The target is deoxyribose-phosphate aldolase from Corynebacterium.

Target sequence: MVLTPTRVDIPAALAQARSTGEKVVLPAGWVQPTEGLYDGATVIAAVAYPTGTSHSLIKATEARFAVQCGASEILLALDASATEENALIADIMAVREAVSEQVPVWLHEGFAGQVPQHVQDLTGARVLHVAGVGGLL

Starting minibinder sequence: SREELERVGRMATRMIERLEKKKGADGKLDAEDPLFISLLNFMGDQFGQVLGPEQREVLQEFLRTIRENASKITFEEFVRRFKELVRKLEALDN

Here is the predicted structure of the unmutated complex.
Amino acid sequence: MVLTPTRVDIPAALAQARSTGEKVVLPAGWVQPTEGLYDGATVIAAVAYPTGTSHSLIKATEARFAVQCGASEILLALDASATEENALIADIMAVREAVSEQVPVWLHEGFAGQVPQHVQDLTGARVLHVAGVGGLL
Amino acid sequence: SREELERVGRMATRMIERLEKKKGADGKLDAEDPLFISLLNFMGDQFGQVLGPEQREVLQEFLRTIRENASKITFEEFVRRFKELVRKLEALDN
């Protein structure tokens, strides 16, 4: 289960995450480059949220910057209208390539029908089952 | 451009390495495996978008050779051949 705080509630969510081991999902733009702020907590940056319609290189830049600012994992929004497999792979791989292999790249469970298992295996991105993240998407 | 070629090369490299880890370095390629089919289709499509005519000929020969000989090629050998392909494509870059 993950925590999806409002901006005002971020400090409380980080404290809870440190205590319980739960992860915190933040829009990528809320991830701040404050030394030590996220120590002891896992922060997932939501990239291209909510529509997933930004260009793949913009998604890549957003992911790279969020990790530089302290995010540990990425939750990537896909364009729900995109159906061509090579384009989907390229979109996911733009983000995958932009961050260390050790940084998980997640896809919201709402994209599970759009991204078959072999695409997940090829890209290394995995579907994240997260109740309550729908409001971010 | 050289930057685009390098980007596609890095993407393909990471996907190949992921398949190698999943299948084992000494496992053989399988022309009927959907993972492998999708990887080769991705390579043809994405490299094709950034390559010139001479480079595309080199790419298509590589893909044909791999498809025709898949059962005889280990993932370790595939990785080696792919790295050679990228070097050749870069050398032909105008």

All structures and effects described here are computed, not measured in an experiment.

How do the binder changes R18->L, L35->F and N41->Y affect recognition of the target? Predicted recognition suffers badly. In the baseline, the best design so far, R18 on the binder's first helix forms a salt bridge with target E101 and hydrogen bonds to the backbone of L122 and T123. Leucine's side chain can do neither. On the second helix, L35 rests against target H118, D121 and L122, while N41 only grazes N86. The mutant cannot be placed reliably, so its contacts are unknown.

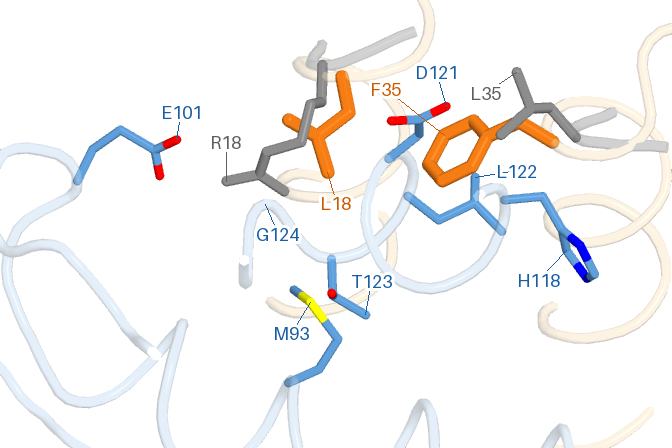
R18->L and L35->F overlaid on the baseline pose near target E101, H118 and L122, with old side chains gray, new ones orange and target residues blue. These views use one predicted model apiece and draw its polar contacts as dashes; the description keeps to bonds found in a majority of the models.

Do M11->L, R14->F and D45->Q make the binder stickier? No, it is predicted to be about equally sticky, and the baseline stays. L11 keeps methionine's contact with target M93, and Q45 touches N86 as aspartate did. F14 gives up a salt bridge to target E101 but lies against M93, R96 and T123. Binder R18 also loses E101, while R7 pairs with target E97, so gains and losses may cancel.

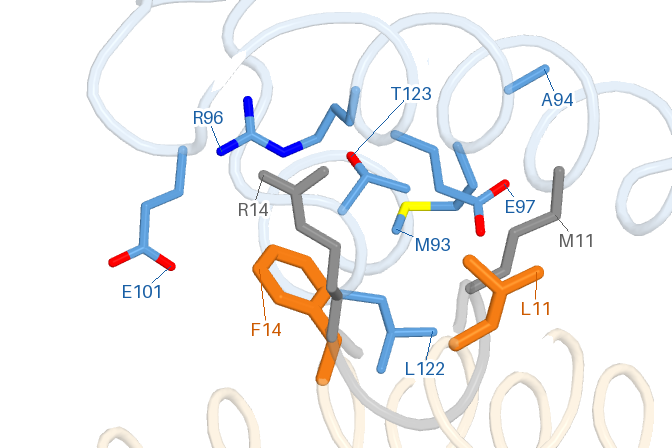
R14->F and M11->L beside target M93, R96, E97 and E101.

Is the mutant with R18->L, L35->H and S38->Q a stronger binder? No, it is predicted to be weaker. H35 keeps leucine's contacts and adds a hydrogen bond to target D121. Q38 trades serine's hydrogen bonds with target E85 and H118 for one with N86. L18 merely touches target T123, and the loss of arginine's polar bonds plausibly outweighs any gains.

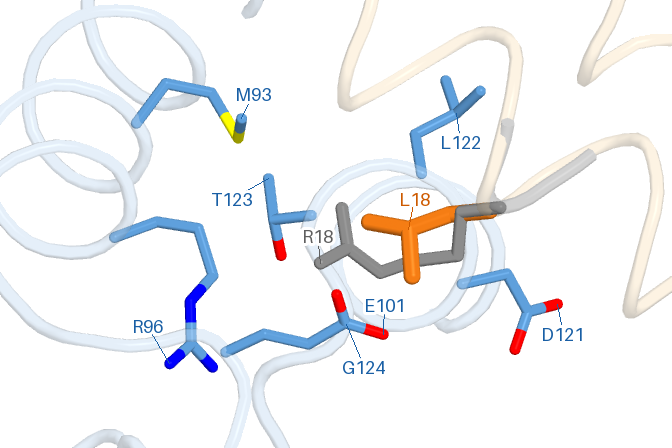
R18->L near target E101, L122 and T123.

What do R10->E, M11->E and R14->Y do to recognition? It drops sharply in the prediction, with no dependable bound structure. The original arginines pair with target E97 and E101, and M11 covers the nonpolar M93 and A94. Removing positive charge and adding glutamates probably suits neither the acidic residues nor the greasy patch beside them.

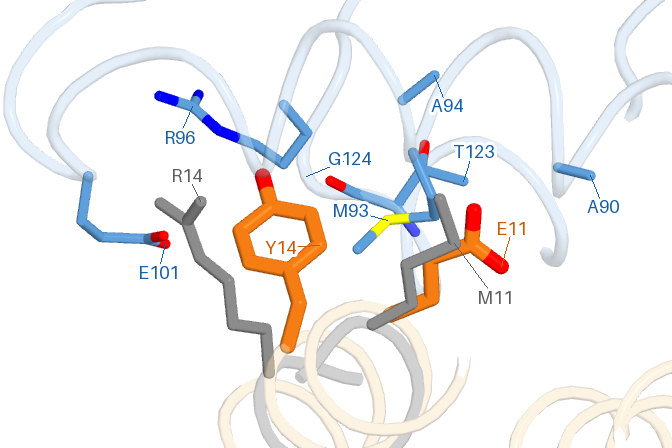
R14->Y and M11->E overlaid on the baseline pose near target M93, A94 and E101.

Is the binder stickier with R10->T, R18->G and K22->E? No, it is expected to be far less sticky. T10 still touches target E97, but without a salt bridge. G18 has no side chain and makes no lasting contact, and E22 loses lysine's pairing with target D121, only brushing R126. The first helix thus sheds much of its attraction to the target's acidic residues, a likely cause.

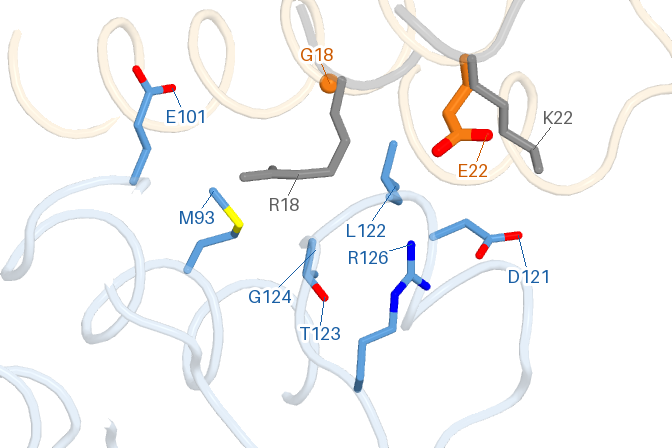
R18->G and K22->E near target E101, D121 and R126.

Does F42->W give a stronger binder? Yes, it is predicted to be stronger, and it becomes the baseline. On the binder's second helix, phenylalanine lies against target I89 and A90. Tryptophan keeps those contacts, extends to N86 and hydrogen bonds to its backbone. A larger ring with an NH donor appears to suit this partly polar site, even though binder S38 loses its hydrogen bond to target H118.

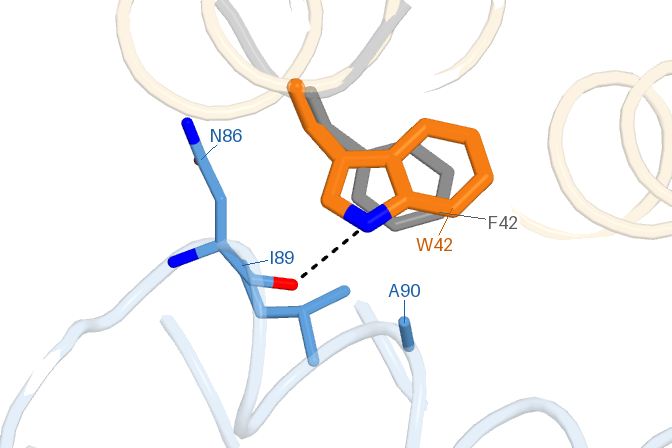
F42->W beside target N86, I89 and A90.

How is recognition affected by R7->K, R14->Q and R18->H? It is predicted to suffer greatly, and no trustworthy pose emerges. In the baseline, R7 touches target L57, while R14 and R18 both pair with E101. Glutamine is neutral and histidine is shorter and mostly uncharged, so polarity alone may not replace arginine's reach and charge.

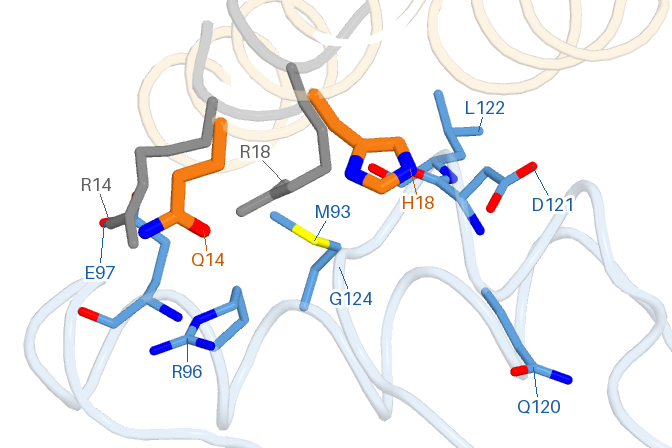
R18->H and R14->Q overlaid on the baseline pose near target R96, E97 and L122.

Do R7->K, K22->G and W42->M make the binder stickier? No, the model makes it much less sticky. K7 drops arginine's contact with target L57, and G22 loses an already faint touch on D121. M42 still meets target N86, I89 and A90 but cannot donate tryptophan's hydrogen bond. Binder R10 also loses its salt bridge to target E97. Several small losses may be adding up.

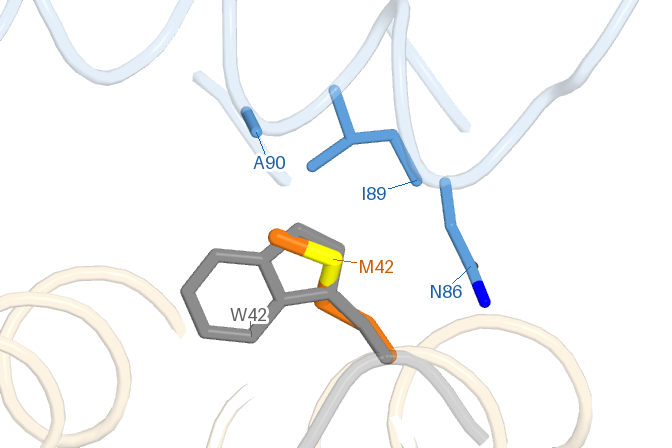
W42->M beside target N86, I89 and A90.

Is the mutant carrying R7->L, R18->S and W42->D a stronger binder? No, it is predicted to be far weaker, and its position on the target is uncertain. R7's contact with target L57 may be disturbed, serine is probably too short to bridge E101 and the L122 backbone, and aspartate puts a charge where tryptophan covered I89 and A90. Both binder helices are likely affected.

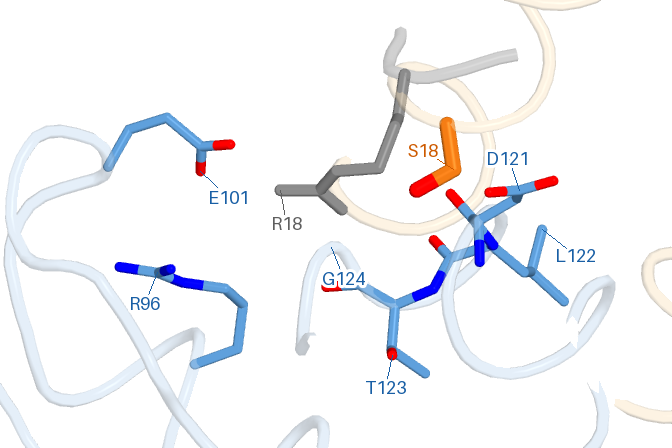
R18->S overlaid on the baseline pose near target E101, L122 and T123.

What is the effect of M11->Q on recognition? Predicted recognition suffers. Methionine sits against target M93 and A94, whereas glutamine keeps M93 but shifts from A94 to E97. Binder R7 also lets go of target L57. The two side chains are similar in length, so this lone change suggests that a polar amide is a poorer cover for the hydrophobic patch.

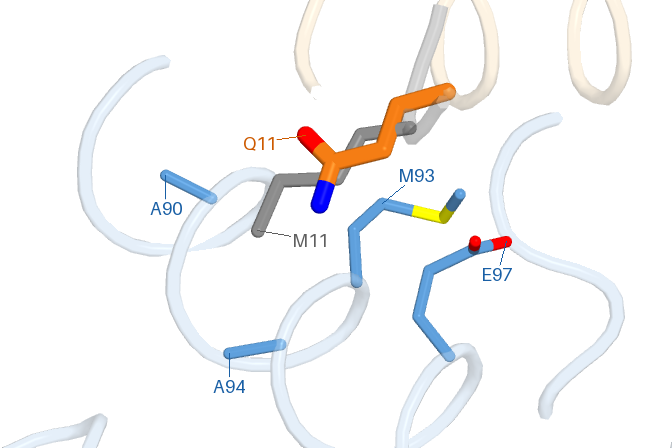
M11->Q beside target M93, A94 and E97.

Does the binder get stickier with K22->N, P34->Y and W42->D? No, predicted stickiness falls steeply, and the complex cannot be modelled with confidence. K22 and P34 only skim target D121 and H118 in the baseline, so they have little contact to lose. Replacing tryptophan's broad ring with a small acid beside target I89 and A90 is the likeliest problem, although it is not tested alone.

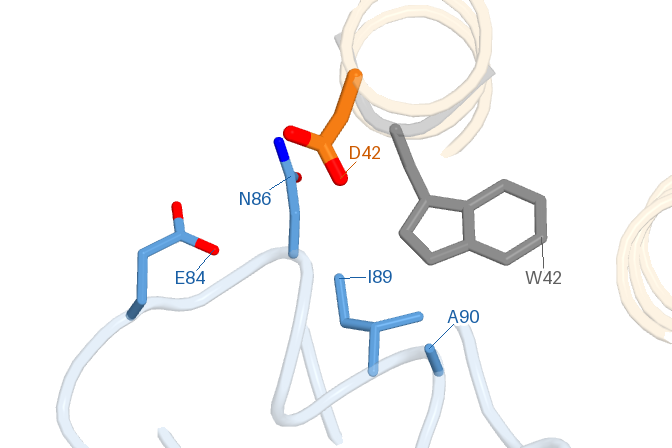
W42->D overlaid on the baseline pose near target N86, I89 and A90.

Do M11->F, M15->V and W42->Q yield a stronger binder? No, a much weaker one is predicted, without a reliable pose. F11 remains hydrophobic, like the methionine facing target M93 and A94. M15, however, reaches target I89, M93 and L122, which the shorter valine may not manage, and glutamine lacks tryptophan's ring. The result cannot be assigned to any one change.

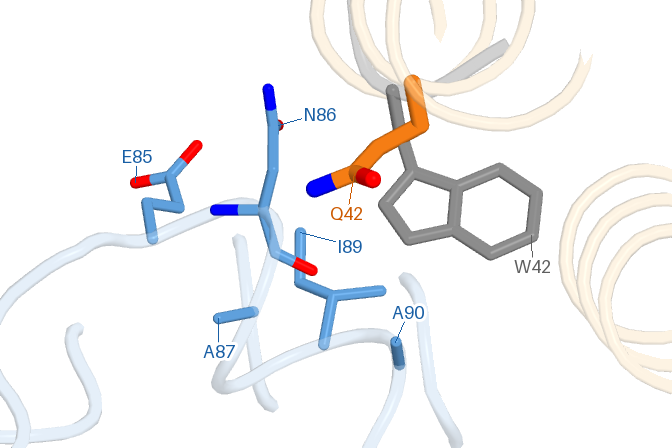
W42->Q overlaid on the baseline pose near target N86, I89 and A90.

How does recognition respond to R14->A, R18->E and K22->G? It suffers severely in the model, which finds no convincing placement. The binder loses the arginines that pair with target E101, along with the lysine near D121. Glutamate at position 18 would probably be repelled by the very residue that attracted arginine.

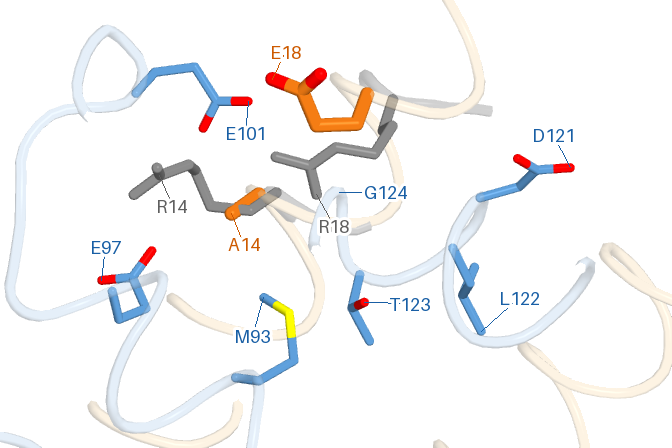
R18->E and R14->A overlaid on the baseline pose near target E97, E101 and D121.

Do R18->T, K22->D and L39->V make the binder stickier? No, it is computed to be far less sticky. T18 only brushes the target around L122 and T123, D22 makes no lasting contact, and V39 grazes L122 much as leucine did. Binder R14 also loses its salt bridge to target E101, and S38 its hydrogen bond to E85, suggesting that the damage spreads beyond the changed positions.

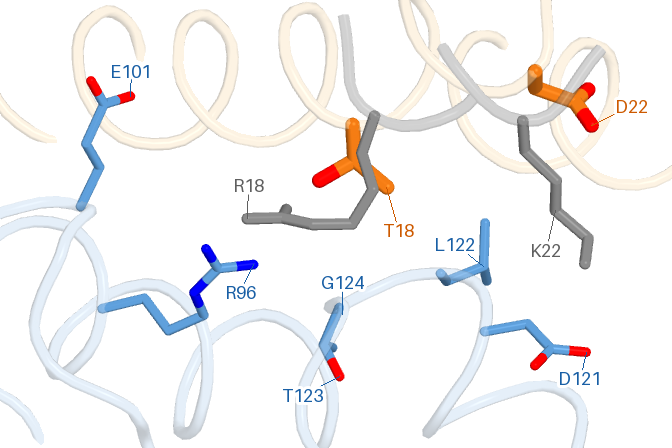
R18->T and K22->D near target E101, D121 and T123.

Is the R18->M mutant a stronger binder? No, it is predicted to be weaker. Methionine is long and flexible, yet it only skims target D121 through G124, without arginine's salt bridge or backbone hydrogen bonds. Binder R14 loses its pairing with target E101 too. This isolated change suggests that arginine's charged, hydrogen-bonding tip matters, despite the positive target R96 nearby.

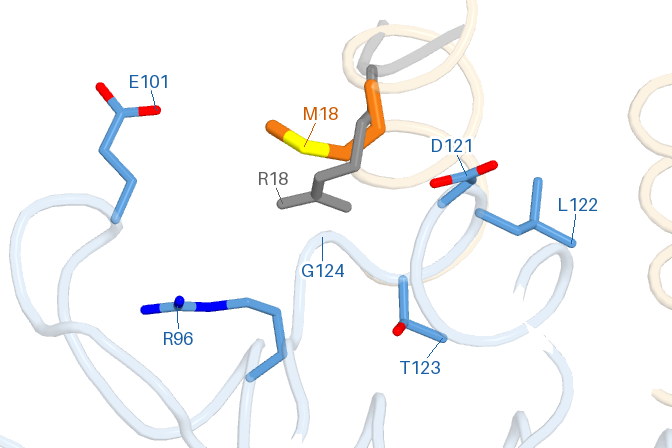
R18->M near target R96, E101, L122 and T123.

What do M11->F, L35->K and F78->L mean for recognition? Predicted recognition improves, and all three changes enter the baseline. F11 keeps target M93 and A94 and also reaches E97. K35 holds H118 and D121 but loses L122, while position 78, on the binder's fourth helix, has no lasting target contact. Binder R18 gains a salt bridge to target E97 as R10 loses one. The aromatic ring may cover its patch better, though it is not isolated here. Its success in this company points to M15->V or W42->Q in the earlier mutant that shared it.

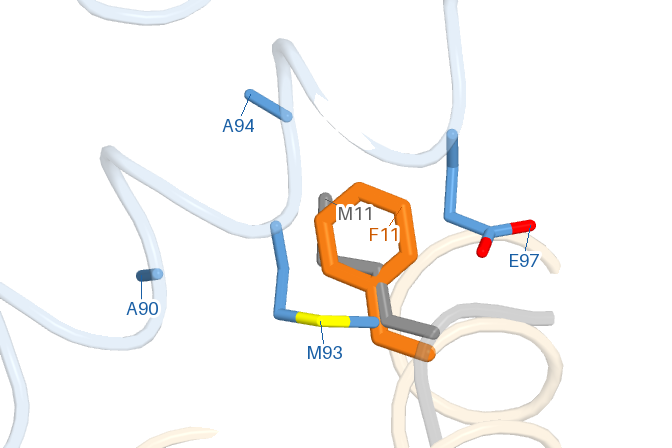
M11->F beside target M93, A94 and E97.

Do K35->H, K72->D and A91->G make the binder stickier? Yes, it is predicted to be stickier, and this mutant becomes the baseline. H35 keeps target H118 and D121, restores contact with L122 and hydrogen bonds to D121. Binder R18 regains a hydrogen bond to the L122 backbone. Positions 72, in a binder loop, and 91, on the fourth helix, make no steady target contact. Histidine is therefore the likeliest contributor, though unproven, and its earlier appearance may have been masked by R18->L or S38->Q.

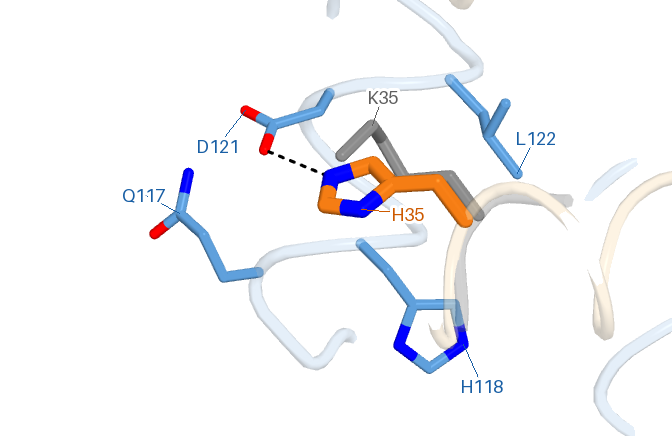
K35->H beside target H118, D121 and L122.

This last baseline is the best design overall, with a confidently modelled interface and far stronger predicted binding than the start. Its net changes are M11->F, L35->H, F42->W, K72->D, F78->L and A91->G.

Final sequence: SREELERVGRFATRMIERLEKKKGADGKLDAEDPHFISLLNWMGDQFGQVLGPEQREVLQEFLRTIRENASDITFEELVRRFKELVRKLEGLDN

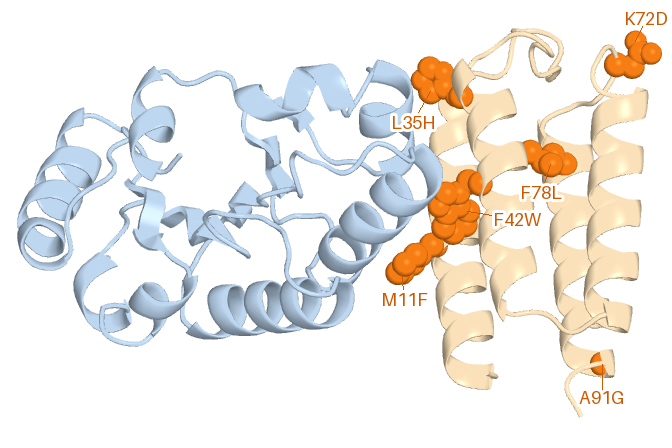
The final complex, with the target pale blue, the binder pale orange and side chains that differ from the start as orange spheres.

For this target, the predictions favor hydrophobic cover over I89, A90, M93, A94 and L122, bordered by polar and positive partners. On the binder's first helix, they favor arginine at 18, reaching target E97, E101 and the backbone of L122 and T123. Every mutant that replaces it fares worse. Position 11 suits a nonpolar side chain, with phenylalanine in the best design, and methionine remains at 15 against target I89, M93 and L122. Arginine at 14 pairs with the acidic patch, although phenylalanine is tolerated there in one combination.

On the second helix, the predictions favor tryptophan at 42, which combines nonpolar contact with a hydrogen bond to the backbone of target N86. With less certainty, they favor histidine at 35 against target H118, D121 and L122. They argue against short or uncharged residues at 18, polar ones at 11, smaller ones at 42, and added negative charge facing target E97, E101 or D121.